Designing a minibinder against a Bacillota acetyltransferase

The target is an acetyltransferase of the isoleucine patch superfamily, from Bacillota.

Target sequence: MNKMFRLLVQLYGDLRWLWLNGIVNKIPFWPIRWLFYIMCGMKIGKNSRIGIRTTIIYPKNIKIGSGVIINEDCYLDGRGGLDIGDNTSISIYSKIVTASHSKSSETFEYHSNKTHIGQNVWIGIGAIILDDSYIEDECVISAGSVFKGKSEKGYVYAGNPAVIVNERKLVKKYTLKRNSLII

Starting binder sequence: GLTVEILDEKVIVRAGDESVEMDRPNAGQAILLAILAEYFPAMFERTLRIMEENGQLTPEEVEILRRGRQ

A model of the two together, with the target as the first chain:
């Protein structure tokens, strides 16, 4: 591979990151953030919103359904692929990770694995969703929890590692809306 | 051009005698589309194509908005 070509690809990636996370994610007017996110290839369904200062990595591999509310200061890692289902709420300071390193490798090897978050899921404040996670519909990941693996539909998970602590008992599926023009 | 009417529960984007109705949370996007239609037609067209691809607008709604730019 030509050395100049590899340097240009790295530079483009760095500039995109600086643009999205140094400038765009700090623009207080949501429709402008939305425009730049979709122009970078992020798929965003109707009535969804991503809060200010949320970090976006590799947006073209991120698919967000309809009625999704992602609050401020979150971390959305698309490097391994990220799907978020309709009407899911992700609270402030939550981190969704899709890339890591091998803990057993002598070379500290990089890997990435898709994370899926279902419909009507509630991710609590400051929760961490690790790579290669599959969160089924209607789950709650409690505040401050660290989740990895595959959940069971309709349960509340808490702790580090997150484990079932209760049944959610969601009586009716809801839709989420945020009508504010700006944030 | 396009005009935007923001109501309590919905937003109406008017294109001459035709209109496209959007949910109220999209009021900002509707305003942005009207601005793009007037001043940035290449970006307007690309935005419409992306919105159609993503299921935010139907093909019929895209055509209504495209016609209304003129």
């Amino acid at each position: 591979m030509n050395k100049m070509f590899r340097l240009l690809v790295q530079l483009y990636g760095d500039l995109r990151w600086l643009w999205l996370n140094g400038i765009v994610n700090k623009i207080p007017f949501w429709p402008i953030r939305w425009l730049f996110y979709i122009m970078c290839g992020m798929k965003i369904g109707k009535n969804s919103r991503i809060g200010i200062r949320t970090t976006i990595i590799y947006p073209k591999n991120i698919k967000i359904g309809s009625g999704v509310i992602i609050n401020e200061d979150c971390y959305l890692d698309g490097r391994g692929g990220l799907d978020i289902g309709d009407n899911t709420s992700i609270s402030i300071y939550s981190k969704i990770v899709t890339a890591s390193h091998s803990k057993s490798s002598e070379t500290f090897e990089y890997h990435s694995n898709k994370t899926h978050i279902g419909q009507n899921v509630w991710i609590g404040i400051g929760a961490i969703i690790l790579d290669d996670s599959y969160i089924e519909d209607e789950c709650v990941i409690s505040a401050g929890s660290v989740f990895k693996g595959k959940s069971e539909k309709g349960y509340v998970y808490a702790g580090n590692p997150a484990v079932i602590v209760n049944e959610r008992k969601l009586v009716k599926k809801y839709t989420l809306k945020r009508n504010s023009l700006i944030i | 051009g396009l005009t935007v009417e923001i109501l309590d529960e919905k937003v109406i984007v008017r294109a001459g005698d035709e209109s496209v109705e959007m949910d109220r949370p999209n009021a900002g996007q509707a305003i942005l589309l009207a601005i793009l239609a007037e001043y940035f037609p290449a970006m307007f067209e690309r935005t419409l194509r992306i919105m159609e691809e993503n299921g935010q607008l139907t093909p019929e709604e895209v055509e209504i908005l495209r016609r209304g730019r003129q």

Every structure and binding outcome described here is a computed prediction, and none has been measured.

1. The first variant carries N26D, in a binder loop where the asparagine hydrogen-bonds to target N47. It is predicted to bind more strongly than the starting design. The aspartate bonds to the backbone of N47, and the backbone of binder P25 gains a hydrogen bond to target R49. A negative charge probably suits this loop, which faces a target segment bearing lysine and arginine. The variant becomes the template, the design on which further replacements are made and against which they are judged.

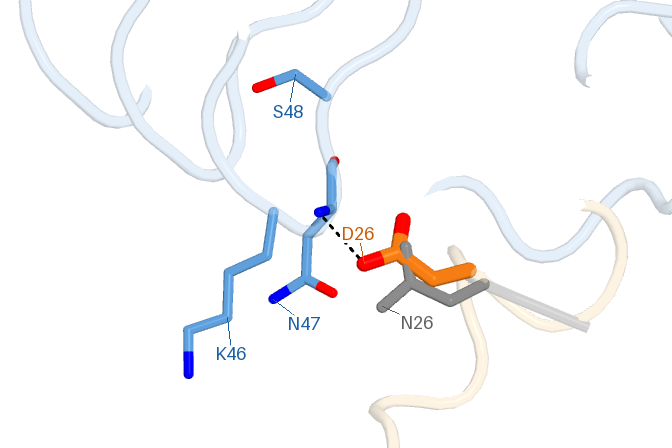
N26D beside target K46, N47 and S48, with the old side chain in gray, the new one in orange and target residues in blue. Dashes in these pictures mark polar contacts in a single prediction; some don't hold up in repeat predictions, and the text doesn't count them.

2. D26N removes the aspartate bonded to the target's N47 backbone, while Q29H replaces a first-helix glutamine lying against target W34. According to the structural model, the pair greatly decreases binding. H29 touches target P31 and W34, and N26 bonds to N47, but binder P25 loses its hold on target N47 and R49. The lost charge may loosen the loop, though the histidine could share the blame.

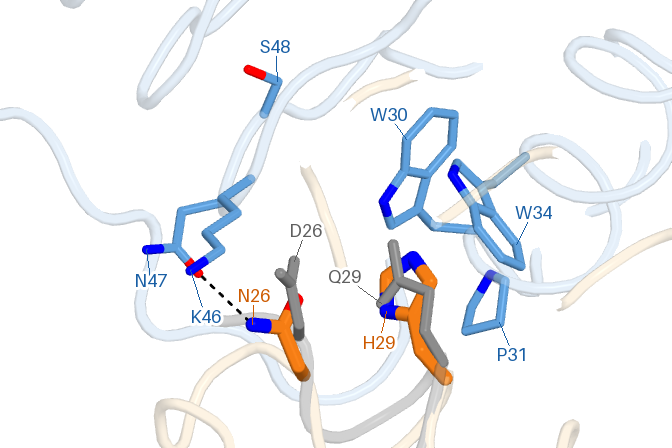
Q29H and D26N near target P31, W34, K46 and N47.

3. I50L alters a second-helix residue resting on target I38 and M39, and Q56Y alters a loop residue beside target G45 and K46. Together they boost predicted affinity. L50 keeps the same partners, while Y56 adds packing against target W34 and hydrogen bonds to W34 and the backbone of I44 and G45. Binder D23 gains a salt bridge to target K46 and binder N54 bonds to the I44 backbone, although binder L36 leaves target L35. Tyrosine, with its broad ring and polar tip, is the likelier contributor, but neither replacement is tested alone. Both enter the template.

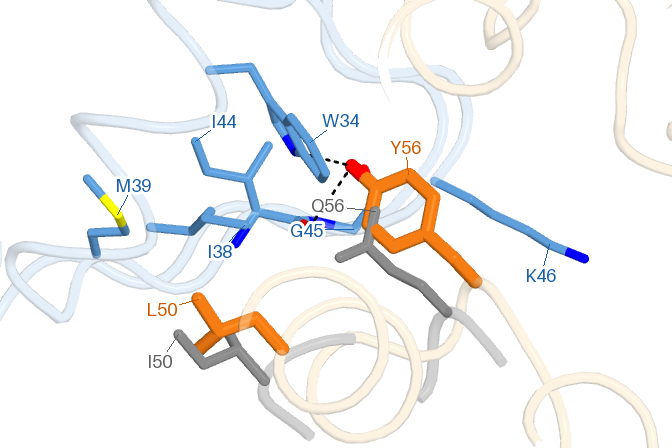
Q56Y and I50L with target W34, I38, M39 and I44 to K46.

4. Q29I and L32V change the first helix, where the glutamine touches target W34 and the leucine touches P31, W34 and L35. P59A changes a third-helix residue with no lasting target contact. If all three are introduced, binding is expected to improve. I29 lies against W34, V32 touches only P31, binder L36 regains target L35, and A59 stays clear of the interface. A nonpolar neighbor for the tryptophan and a smaller residue at 32 may let the helix seat better. All three are carried forward.

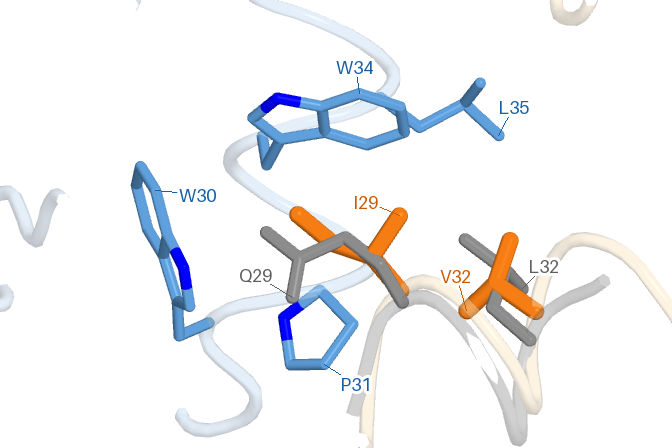
L32V and Q29I facing target W30, P31, W34 and L35.

5. I29V and L50V shorten the binder side chains that meet target W34 and the I38–M39 pair, respectively. This variant is predicted to be a much weaker binder than the template. V29 still reaches W34, but V50 loses M39. Binder D23 and D26 also part from target K46, and N54 loses its bond to target I44. The valines may leave the hydrophobic interface underfilled, disturbing the polar contacts around it.

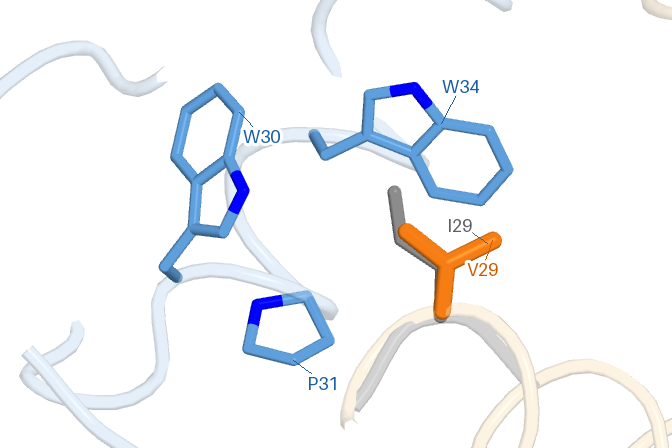
I29V beside target W30, P31 and W34.

6. Here P25L, N54Y and Y56R are combined. Binder P25 contacts target N47, R49 and K177, N54 bonds to the target's I44 backbone, and Y56 spans target W34 and I44 to K46. In the structural model, binding falls sharply. No reliable bound arrangement emerges, so new contacts cannot be assigned. Disturbing both the loop at 25 and the region around 54 and 56 may remove too much support at once.

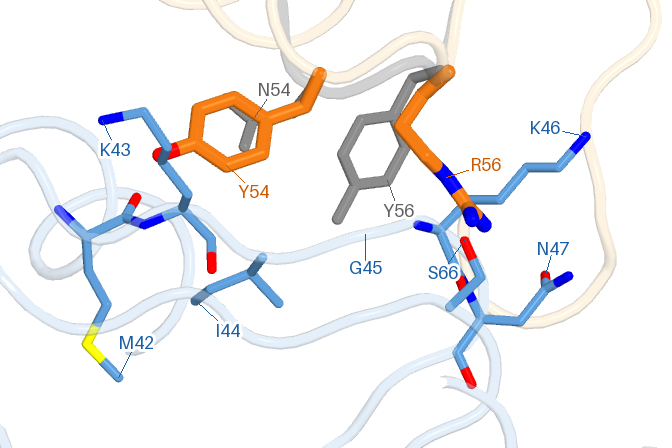
Y56R and N54Y, with the variant laid onto the template's pose, near target M42 to N47.

7. D23E lengthens the binder acid that meets target K46 and N47, V32T puts a hydroxyl beside target P31, and N54D replaces the amide bonded to the target's I44 backbone. The combination compromises predicted affinity. E23 keeps N47 but lacks the salt bridge to K46, T32 only grazes P31, and D54 turns to a salt bridge with target K43. Binder Y56 also loses target W34. The new ion pair apparently does not repay these losses.

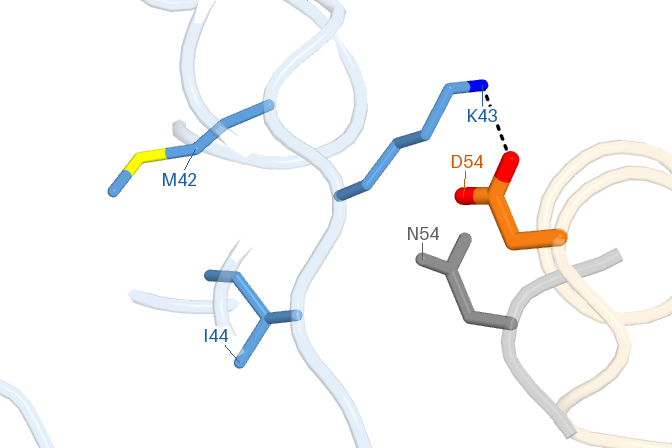
N54D beside target M42, K43 and I44.

8. D23E, again at target K46 and N47, is now joined by G28L and R46F. Binder G28 lies at the fringe of target P31 and L181, and binder R46 touches target M39 and bonds to its backbone. With these replacements, the predicted verdict is severe impairment. The model cannot place the binder with confidence. Leucine may crowd the space beside the glycine, and phenylalanine cannot supply the arginine's hydrogen bond, but the individual effects are unresolved.

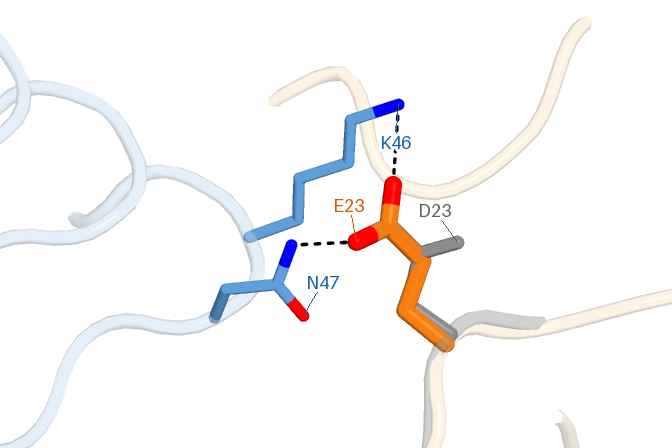
D23E beside target K46 and N47.

9. P25I alone replaces the loop proline that touches target N47 and K177 and bonds through its backbone to R49. The resulting binder is predicted to be far weaker than the template. I25 touches target N47 and R178 but loses K177 and R49, and binder D23 and D26 both lose target K46. Proline restricts the backbone, and probably holds this loop in a shape that presents both aspartates to the target.

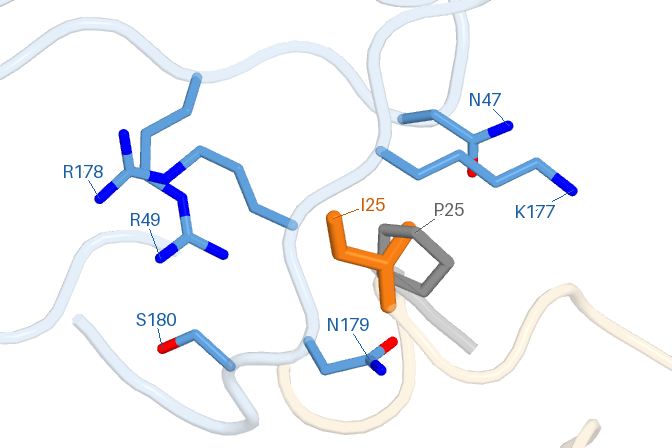
P25I among target N47, R49, K177 and R178.

10. L36W enlarges a first-helix residue that rests against target L35. According to the model, this decreases binding. W36 still touches L35, and binder M43 now does too, while binder N54 loses its packing against target I44. The bulky ring may shift the helices, although these small contact changes do not clearly explain the result.

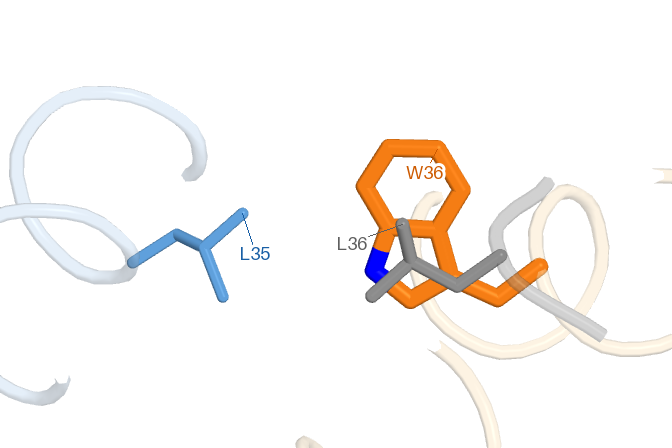
L36W next to target L35.

11. L50M replaces the leucine on target I38 and M39, and Y56T replaces the tyrosine reaching from target W34 to K46. The two changes lower predicted affinity. M50 retains only I38, and T56 touches G45 and K46 without the tyrosine's hydrogen bonds. Binder N54 trades its bond to target I44 for contact with K43, and binder D23 and D26 lose target K46. Threonine is probably too short to bridge to W34, and methionine may fit less snugly than leucine.

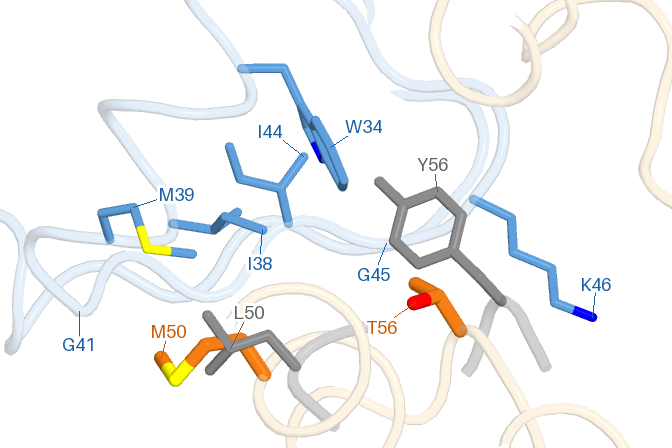
Y56T and L50M with target W34, I38, M39 and I44 to K46.

12. R46K exchanges one basic residue for another in the binder's second helix, where the arginine lies along target M39 and bonds to its backbone. If it is introduced, essentially no change in binding is expected. The lysine keeps the packing but not the hydrogen bond, suggesting that this bond contributes little. With no clear gain, the template keeps its arginine.

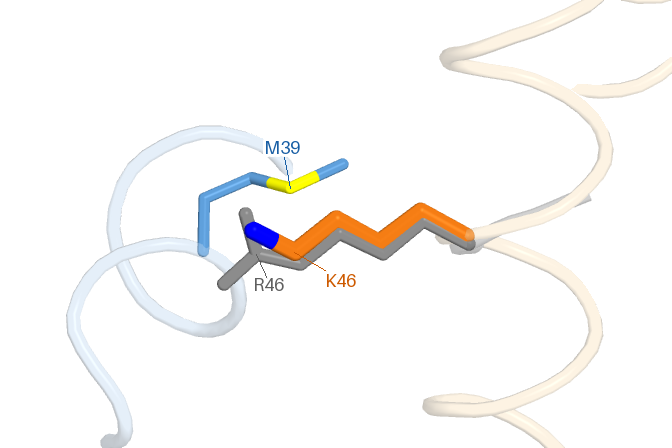
Binder R46K beside target M39.

13. L50V shortens the residue on target I38 and M39, while G55L adds a side chain to a loop glycine that just brushes target K46. The variant is predicted to bind much more weakly than the template. V50 keeps both partners this time, and L55 makes no lasting contact. As with the earlier valine at 50, binder D23 and D26 lose target K46, and N54 loses its bond to target I44. This recurrence casts suspicion on the valine, though the loop may also need glycine's flexibility.

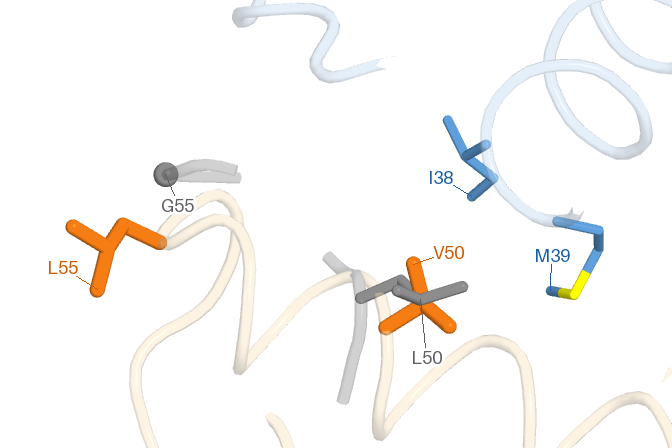
L50V and G55L, shown with target I38 and M39.

14. R24W changes a loop residue in marginal contact with target N179, M43L changes a second-helix residue on target M39, and Y56F removes the hydroxyl from the tyrosine beside target W34 and I44 to K46. The model indicates a large decrease in binding. W24 reaches target N179 and L181, and L43 keeps M39. F56 still meets W34, G45 and K46, but makes no hydrogen bonds. Binder D23 and D26 lose target K46, and P25 loses target N47. The missing hydroxyl may matter, as may a tryptophan displacing the loop.

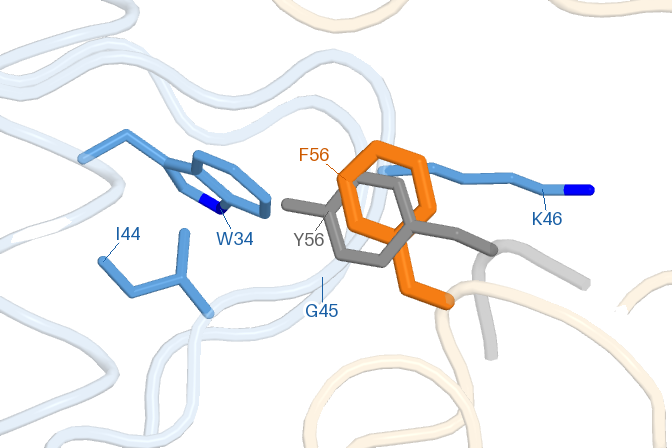
Y56F with target W34, I44, G45 and K46.

15. N54D is now made alone, replacing the second-helix asparagine that touches target I44 and bonds to its backbone. It compromises predicted affinity. D54 again forms a salt bridge with target K43, while binder D23 and D26 lose target K46 and Y56 loses its bond to target W34. Unlike asparagine, a charged aspartate side chain cannot donate a hydrogen bond, which probably explains why it abandons I44. This replacement could account for much of the loss in variant 7.

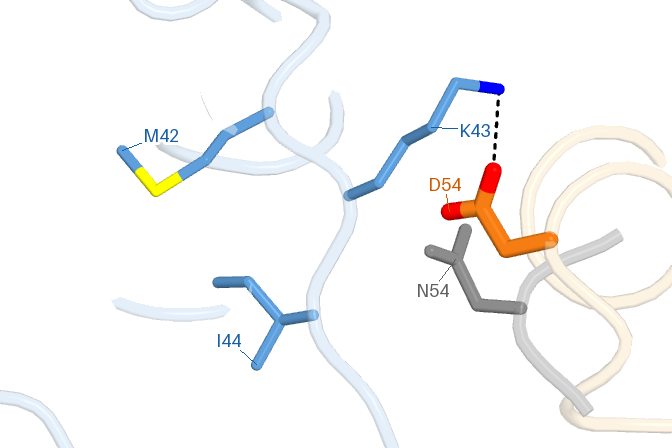
N54D with target M42, K43 and I44.

16. D26Q replaces the aspartate that touches target K46 and bonds to the N47 backbone. A27F enlarges a first-helix alanine that skims target L181. With both introduced, binding is expected to be badly impaired. The model finds no dependable placement for the binder. Losing the charge at 26 may hurt, consistent with the asparagine variants, and the phenyl ring may lack room.

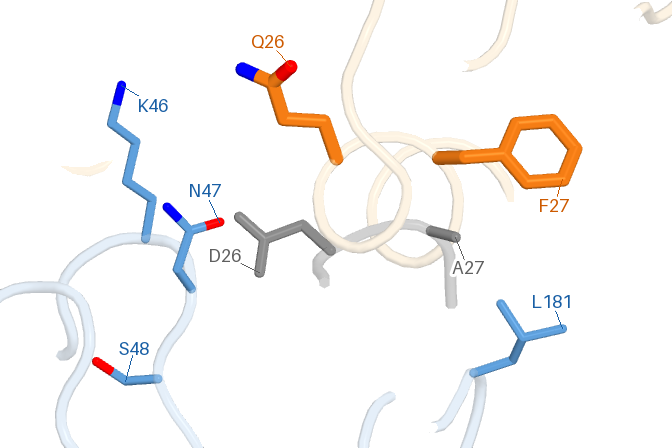
D26Q and A27F, with the variant laid onto the template's pose, near target K46, N47 and L181.

17. L50E puts a charge in place of the leucine on target I38 and M39, and N54I removes the amide bonded to target I44. This binder is predicted to be far weaker than the template. Both new residues turn to target K43, E50 through a salt bridge and I54 through packing. Binder D23 and D26 lose target K46, and Y56 loses its bond to target W34. Contact with K43 again seems a poor substitute for hydrophobic packing and a backbone hydrogen bond.

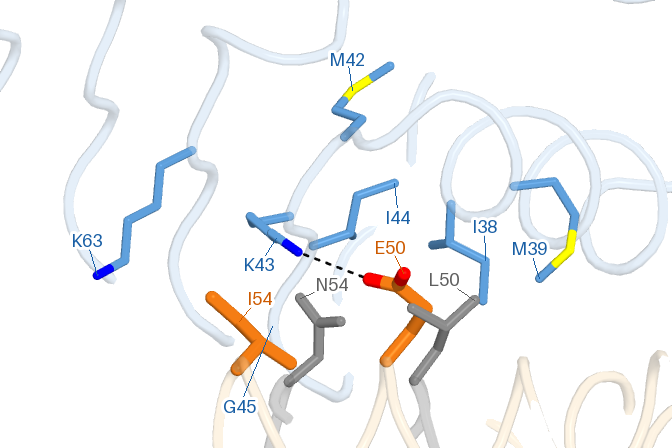
N54I and L50E with target I38, M39, K43 and I44.

The best design overall is variant 4, which carries N26D, Q29I, L32V, I50L, Q56Y and P59A. Its interface is modelled with confidence, and it is predicted to bind far better than the starting design.

Final binder sequence: GLTVEILDEKVIVRAGDESVEMDRPDAGIAIVLAILAEYFPAMFERTLRLMEENGYLTAEEVEILRRGRQ

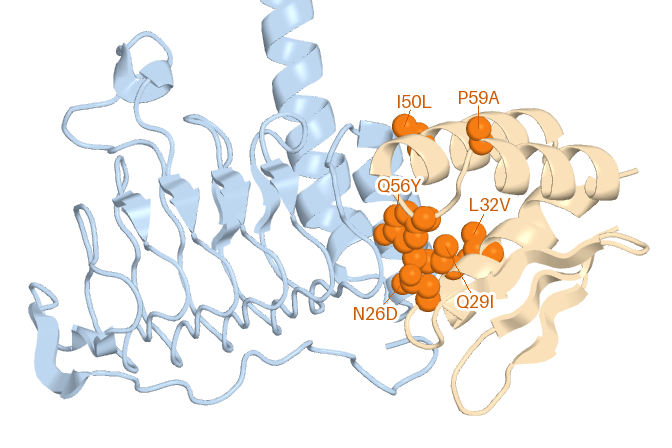
The final complex, with the target in pale blue, the binder in pale orange and side chains that differ from the start as orange spheres.

The predictions favor a binder that covers the target's hydrophobic helical surface, from P31 to M39, with moderately sized, mostly nonpolar side chains. Binder I29 and M51 meet W34, V32 meets P31, L36 meets L35, T47 meets W34 and L35, M43 meets M39, and L50 meets I38 and M39. At binder position 46, either arginine or lysine can lie along M39.

Along the adjoining target loop, the predictions favor precisely placed polar groups. Binder D23 and D26, with P25 between them, supply short acidic side chains to target K46 and N47. Binder N54 offers an amide to the target's I44 backbone, and Y56 provides a ring and hydroxyl linking that loop to W34.

The clearest things to avoid, each tested alone, are isoleucine for the proline at 25, tryptophan at 36 and aspartate at 54. Combined replacements also argue, less certainly, against losing the charge at 26 or the tyrosine at 56, shrinking or charging position 50, and adding bulk at 27, 28 or 55. Salt bridges to target K43 appear only in variants predicted to bind less well, whereas the favored design engages K46 and the I44 backbone together.